The target was the repair enzyme peptide methionine sulfoxide reductase MsrA: MKEIYFGGGCFWGIEKYFQLIKGVKKTSVGYLNSRIRNPSYEQVCSGYTNAVEAVKVEYEEKEISLSELIEALFEVIDPTIRNRQGNDIGTQYRTGIYWTDSSDEKIINDKFLKLQKNYSKPIVTENKKVENYYLAEEYHQDYLKKNPNGYCHIKFD

The starting design was a minibinder of 76 residues: NEPKILFQKEVEIMGEKFLAVLYYDENKYLRFMFANEKGEILSNMMVFPGDDLQAIFDKMTKAHVILQELMMKEAQ

Co-folded model of the target and the binder:
């Protein structure tokens, strides 16, 4: 069992997306790499925390690899745009892959080099250490499971 | 379904004008937008509705003004 954190826009849609992937065992949503302790949703939305809306993914590495999870993320993000996914604009919506196991950094870098061939613009998705992660309010957890008609920036076909 | 503006306010920060808007988008989602006078959208995000939309708008506007002023001071 390993963990990895993804920023890909509004964390409601990103959480639902990863919950549907075989090998993903547990998710949560939170505020990652914040300049302040215990930020509220409103504080994150103002941008001054510089926090990312992120999904913590706990996965079984025997069932799915980090490389496959990165591919899955790139299916639903624009990795070449800063601080925006679709109509969601703000620093909290920047894309990123955030690790707690330092061996993952090279895996992510190597994957970005391969994926770059699919894009004419540079990939700007972050590859950074988790400095902190604050669980978002309970209202946000499993949001689209609890509210199936809720906002989702990801189109599920 | 057309967007519906609930609140909007022009603010001035260090001699430059900005627009804050709380509105329902074409899909009936409540959103906050902050833009400069060139029409560039600096932020746009979902807002959780509460009992007092005016208070939500004022709080979000104030937070965006504070951040924008800090960014403009750092750019000098």
């Amino acid at each position: 069992m390993k963990e990895i954190y993804f920023g890909g826009g509004c964390f409601w849609g990103i959480e639902k997306y990863f919950q549907l992937i075989k090998g993903v065992k547990k998710t949560s949503v939170g505020y990652l790499n914040s300049r302040i302790r215990n930020p509220s949703y409103e504080q994150v939305c103002s941008g001054y925390t510089n926090a990312v809306e992120a999904v913590k993914v706990e996965y079984e590495e025997k069932e799915i690899s980090l490389s496959e999870l990165i591919e899955a993320l790139f299916e639903v993000i624009d990795p070449t745009i800063r601080n925006r996914q679709g109509n969601d604009i703000g620093t909290q919506y920047r894309t990123g892959i955030y690790w707690t196991d330092s061996s993952d950094e090279k895996i992510i870098n190597d994957k970005f080099l391969k994926l770059q061939k699919n894009y004419s613009k540079p990939i700007v998705t972050e590859n950074k250490k988790v400095e902190n992660y604050y669980l978002a309010e309970e209202y946000h957890q499993d949001y689209l499971k609890k509210n199936p008609n809720g906002y989702c920036h990801i189109k599920f076909d | 379904n057309e967007p519906k503006i609930l609140f909007q306010k022009e603010v001035e920060i260090m001699g430059e004008k900005f627009l804050a808007v709380l509105y329902y988008d074409e899909n009936k989602y409540l959103r906050f937008m902050f833009a400069n006078e060139k029409g560039e959208i600096l932020s746009n995000m979902m807002v959780f509705p509460g009992d007092d939309l005016q208070a939500i708008f004022d709080k979000m506007t104030k937070a965006h003004v504070i951040l924008q002023e800090l960014m403009m001071k750092e750019a000098q």

The site on MsrA was built from loops and helices and was rich in aromatic side chains, with W12, Y41, Y93 and Y151 gathered near C10. The binder laid its fourth strand across this patch, where its N44 paired backbone to backbone with target I89, its M45 leaned on target C45 and Y93, and its M46 met target W12 and Y151. From the third strand, binder Y29 reached the target loop from N149 to Y151, and binder R31 reached target N87 and D88. The binder's helix rested along the target from E42 to Y48. The structures and binding effects described here all came from computation, and none was measured.

The first candidate changed the starting template by L42S, in the fourth strand, and by the model it was less likely to bind. Binder L42 had only grazed target I89, and the serine variant could not be placed reliably on the target. So little contact hardly explains the loss, although a small polar residue may have supported the binder's own fold less well than leucine.

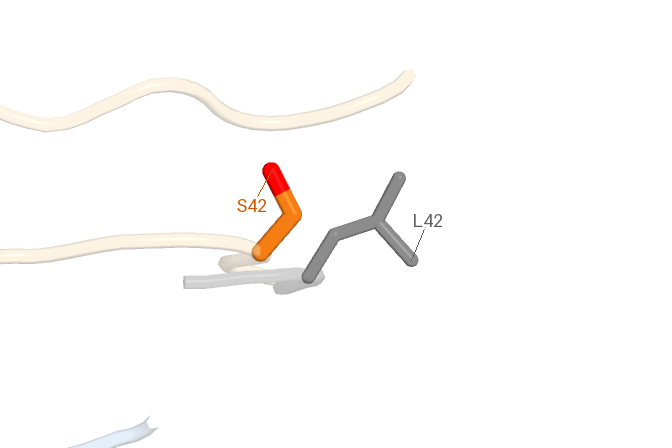
L42S is shown laid onto the template's pose, with the old side chain gray and the new one orange; target residues, blue in other close-ups, are too distant to be drawn. These views use one predicted model apiece and draw its polar contacts as dashes; the discussion ignores those that don't recur across predictions.

Y29M in the third strand, together with H64Y in the helix, lowered the modelled chance of binding. Binder Y29 had lain against target G150 and Y151 and hydrogen-bonded to the backbone of N149, while binder H64 had touched target S46. No dependable pose emerged for the variant. Methionine lacks tyrosine's flat ring and hydroxyl, which offers a plausible cause, but the two changes were not separated.

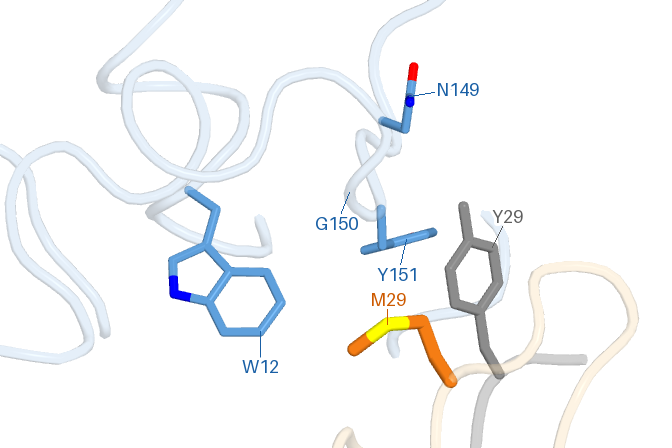
Y29M is shown with target W12, N149, G150 and Y151.

A candidate combining R31W in the third strand with S43F in the fourth was predicted to be less likely to bind. Binder R31 had formed a salt bridge with target D88 and a hydrogen bond to the backbone of N87, whereas binder S43 had merely brushed target I89. Either the missing charge or the bulk of the new rings could have mattered, and the variant's position was too uncertain to tell.

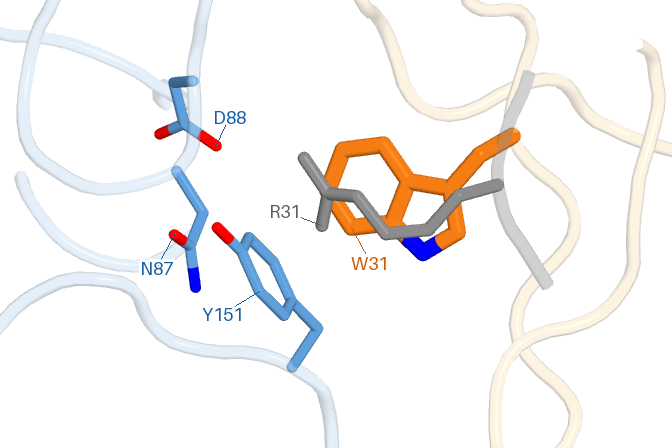
R31W is shown with target N87, D88 and Y151.

With Y29T and R31K, both in the third strand, the model again found binding less likely, and it settled on no clear arrangement of the complex. Threonine suits a strand but was probably too short to reach target N149, G150 and Y151 as tyrosine had. Lysine kept the positive charge, but without arginine's branched tip it may have struggled to engage target N87 and D88 together. Neither change could be blamed alone.

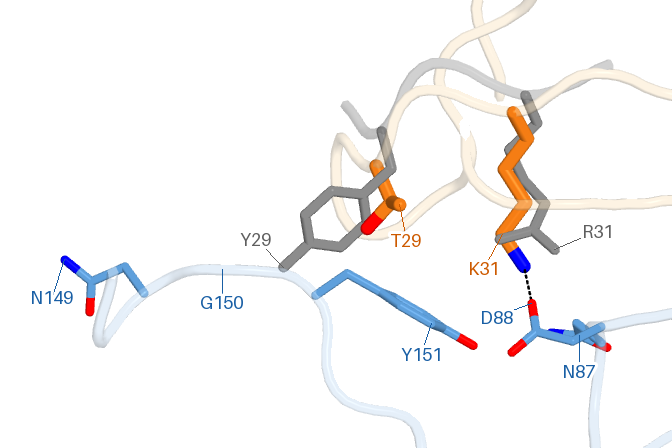
R31K and Y29T are shown with target N87, D88, N149, G150 and Y151.

M46R, in the fourth strand, left the design less likely to bind by the model. Binder M46 had rested on target W12 and Y151, its backbone hydrogen-bonded to target Y41. The arginine variant gave no trustworthy pose. A reasonable inference is that a long, charged side chain was costly to strip of water among these aromatic rings.

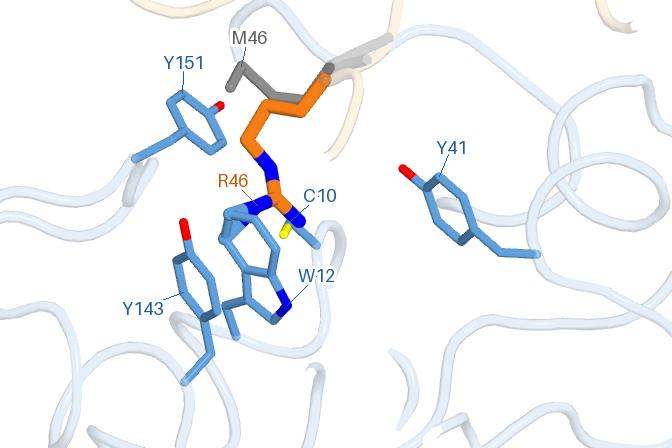
M46R is shown with target C10, W12, Y41, Y143 and Y151.

M46P, at the same position, made predicted binding far more likely and became the template. Proline kept the packing against target W12 and Y151 and the backbone hydrogen bond to target Y41, so the contacts alone did not explain the gain. Its compact ring often sits well on aromatic faces, and it restricts the backbone. It may have held this stretch in a shape that fitted the site, with less flexibility to give up than methionine or arginine.

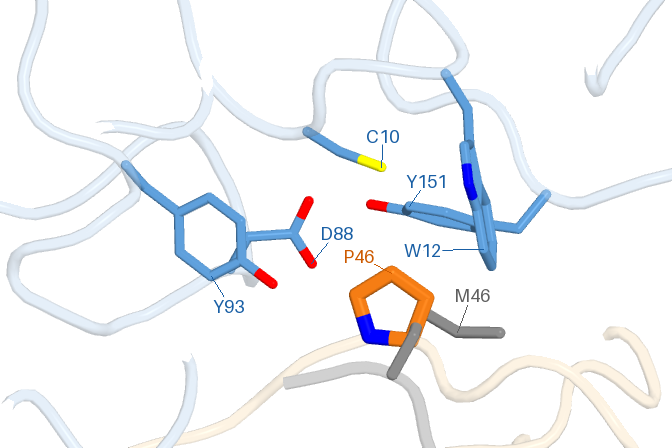
M46P is shown with target C10, W12, D88, Y93 and Y151.

F48P, in the loop after that strand, raised the modelled likelihood of binding and was carried forward. In the template, binder F48 had contacted target W12, Y139 and Y143. Proline held on to W12 and Y139 and exchanged Y143 for target Y41. The smaller ring perhaps nestled better among these aromatics while stiffening the loop.

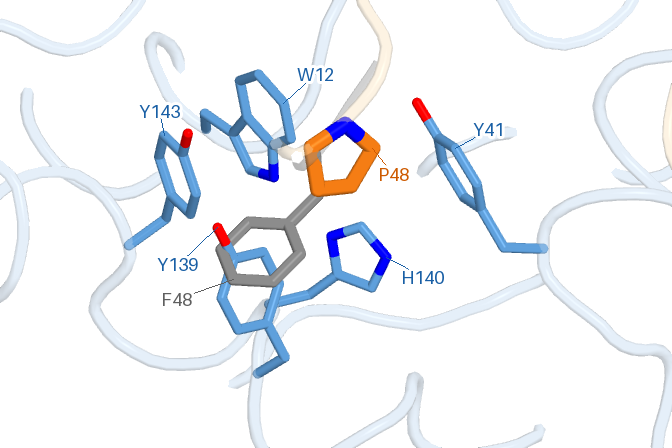
F48P is shown with target W12, Y41, Y139, H140 and Y143.

The next candidate paired N44K in the fourth strand with P48Q in the loop, and the model rated it less likely to bind. Binder K44 retained the backbone pairing and packing with target I89 and also touched target N87. Binder Q48 stayed on target Y139 and gained packing and a hydrogen bond with Y143, but gave up proline's contacts with target W12 and Y41. That may have been a poor trade, though the lysine could also have contributed.

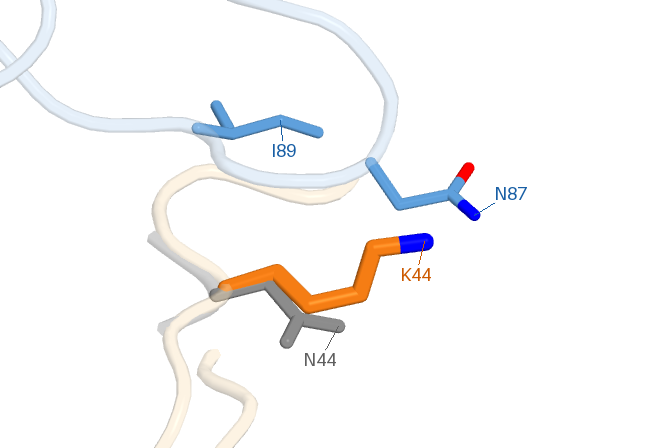
N44K is shown with target N87 and I89.

M45S in the fourth strand and L67M in the helix together made the design far more likely to bind, by the model, and both entered the template. Binder S45 still lay against target C45 and Y93, and now also hydrogen-bonded to target Q92 and Y93, suggesting that this spot offered polar partners that methionine had left unused. Binder L67 had touched target G47 and Y48, while the longer, more flexible M67 spread across Q43, S46 and Y48.

Elsewhere on the helix, binder A63 met target E42, binder H64 packed against target C45, and binder E74 formed a salt bridge with target R35. Binder Y29 lost its hydrogen bond to target N149. A smaller residue at 45 may have let the helix settle closer, but how the gain divided between the changes remained unknown.

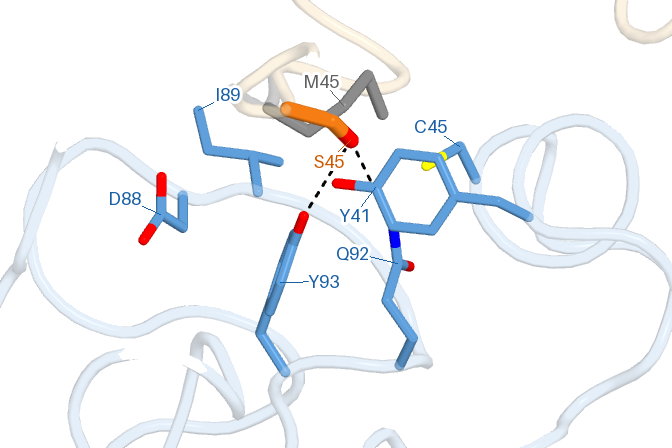
M45S is shown with target Y41, C45, D88, I89, Q92 and Y93.

R31Q, in the third strand, left the predicted chance of binding about the same, and the template kept arginine. Glutamine lost the salt bridge to target D88 and the hydrogen bond to N87, and only skimmed target Y151. Meanwhile binder Y29 regained its bond to target N149, binder N44 bonded to the backbone of target N87, and binder P46 reached target C10. These may have compensated, or the salt bridge may have been worth little in this template.

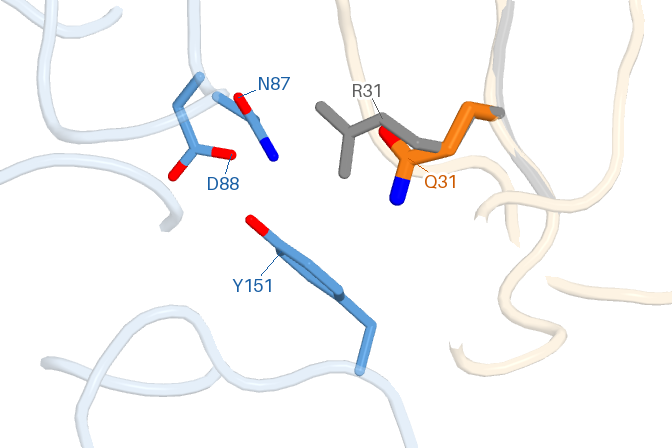
R31Q is shown with target N87, D88 and Y151.

Binding became less likely in the model with N44Y, in the fourth strand. Tyrosine preserved the backbone pairing and packing with target I89 and added contact with target N87. However, binder R31 lost its hydrogen bond to N87, and binder E74 lost its salt bridge to target R35 and its hydrogen bond to target Y48. New contacts from binder S43 to target C45 and from binder M67 to target G47 suggested that the ring had nudged the whole binder.

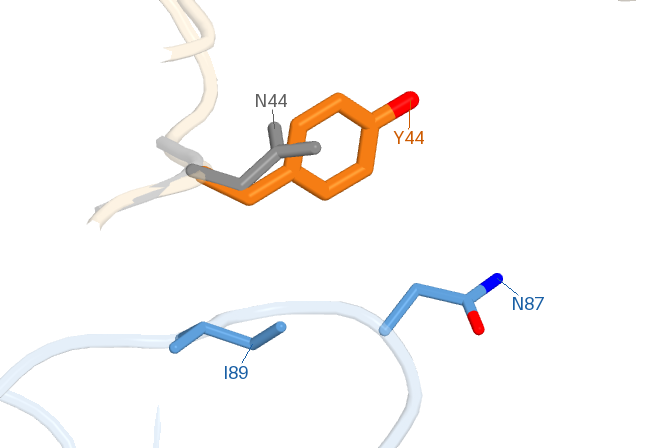
N44Y is shown with target N87 and I89.

The N44D candidate was about as likely to bind as the template, by the model, and was not retained. Aspartate is nearly the same size as asparagine and made the same backbone bond and packing with target I89, while binder Y29 recovered its bond to target N149. A position working largely through its backbone could apparently tolerate a negative charge.

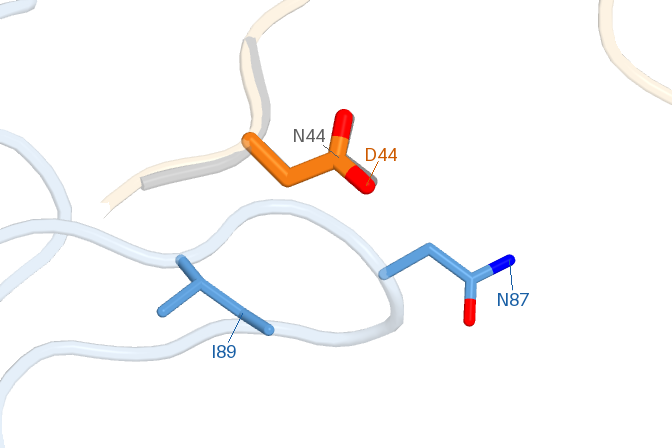
N44D is shown with target N87 and I89.

M71Q, late in the helix, made no appreciable difference to predicted binding, so the template stayed as it was. Binder M71 had scarcely reached target Y48, and glutamine rested against it more fully. At the edge of the interface, that extra contact seemed to count for little.

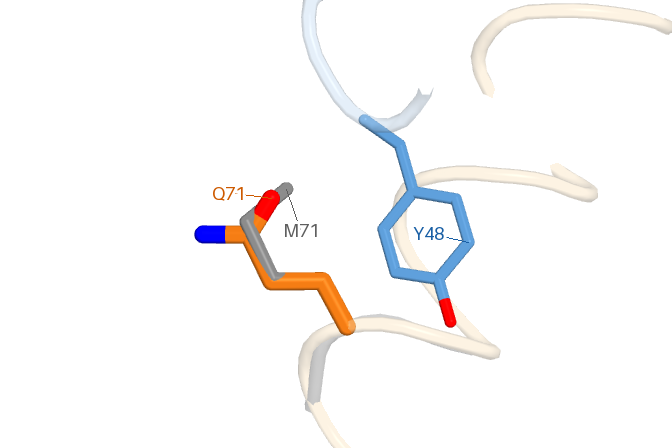
M71Q is shown with target Y48.

Two helix changes, K59R and H64Y, left the modelled likelihood of binding essentially unchanged and were not carried forward. Binder R59 added a salt bridge to the packing that lysine had made with target E42. Binder Y64 reproduced histidine's packing on target C45 and S46 and its bond to the C45 backbone. Binder Y29 and S43 gained hydrogen bonds to the target backbone, while binder M60 lost touch with target C45. Exposed salt bridges often bring little because water competes for the charges, though the two changes might also have offset each other.

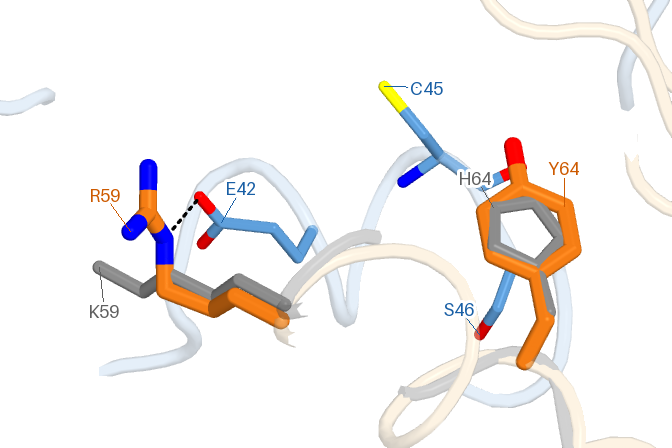
H64Y and K59R are shown with target E42, C45 and S46.

P46W in the fourth strand, with E74L near the end of the helix, gave a candidate that the model judged less likely to bind. Tryptophan kept proline's contacts, extended its packing to target C10, F11, Y41, Y93 and H140, and hydrogen-bonded to Y93. Yet the neighbouring binder S45 lost its hydrogen bonds to target Q92 and Y93. Binder L74 made no lasting contact where glutamate had held target R35 and Y48. Either loss could have outweighed the added packing, so the tryptophan's own effect was unresolved.

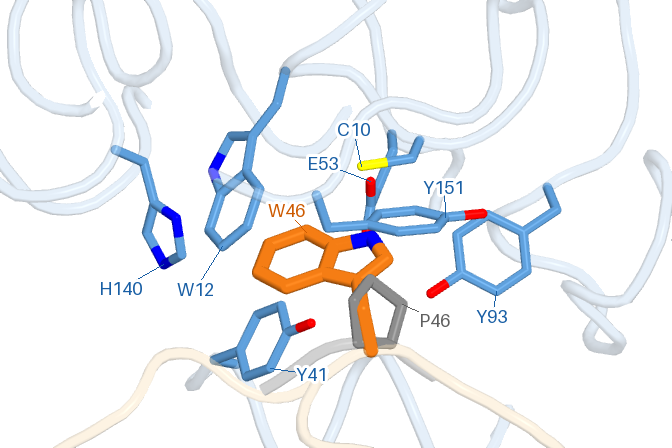
P46W is shown with target C10, W12, Y41, E53, Y93, H140 and Y151.

N44F, in the fourth strand, reduced the predicted chance of binding. Like tyrosine, phenylalanine kept the interactions with target I89 and leaned on target N87, and again binder R31 lost its bond to N87 and binder E74 its salt bridge to target R35. Binder S45 also stopped packing against target Y93, and new contacts from binder S43, I66 and M67 did not make up the difference. The similar behaviour of the two rings pointed to bulk at position 44 as the probable cause.

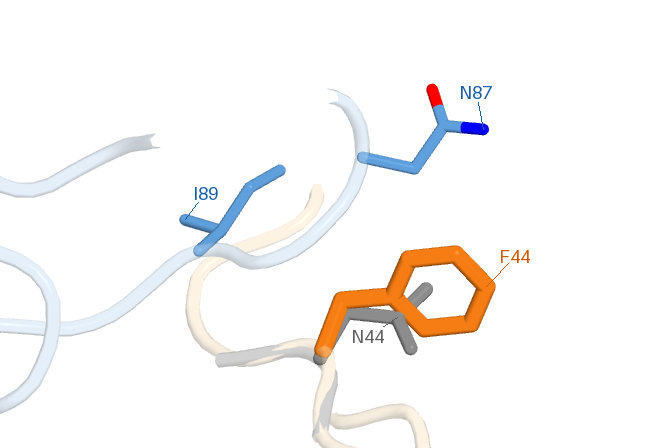
N44F is shown with target N87 and I89.

The best design overall carried M45S, M46P, F48P and L67M. By the model it was far more likely to bind than the start, and its interface was predicted with confidence. Its sequence was: NEPKILFQKEVEIMGEKFLAVLYYDENKYLRFMFANEKGEILSNSPVPPGDDLQAIFDKMTKAHVIMQELMMKEAQ

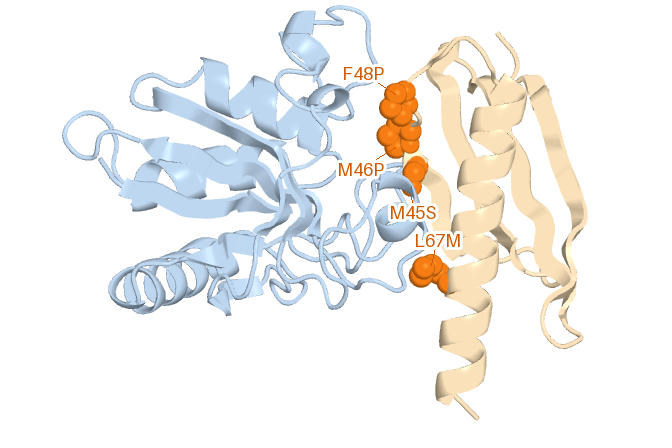
The whole final complex is shown with the target pale blue, the binder pale orange and the side chains that differ from the start as orange spheres.

Against this target, the predictions favored a binder strand that brought compact side chains into the aromatic patch. Proline at binder 46, against target W12 and Y151, had the clearest support, followed by proline at 48, against target W12, Y41, Y139 and H140. Serine at binder 45, hydrogen-bonded to target Q92 and Y93, was favored jointly with methionine at 67, lying across target Q43, S46 and Y48. Binder 44 did best with a short polar residue, asparagine or aspartate, its backbone paired with target I89.

Around that core, the favored design kept binder Y29 on target G150 and Y151 and binder E74 on target R35 and Y48, though neither position was changed alone. There was latitude in the improved template for glutamine at binder 31 or 71, and for arginine at 59 together with tyrosine at 64. The predictions argued against aromatic rings at binder 44, arginine at 46 and serine in place of leucine at 42, and they did not reward extra packing that came at the expense of nearby hydrogen bonds.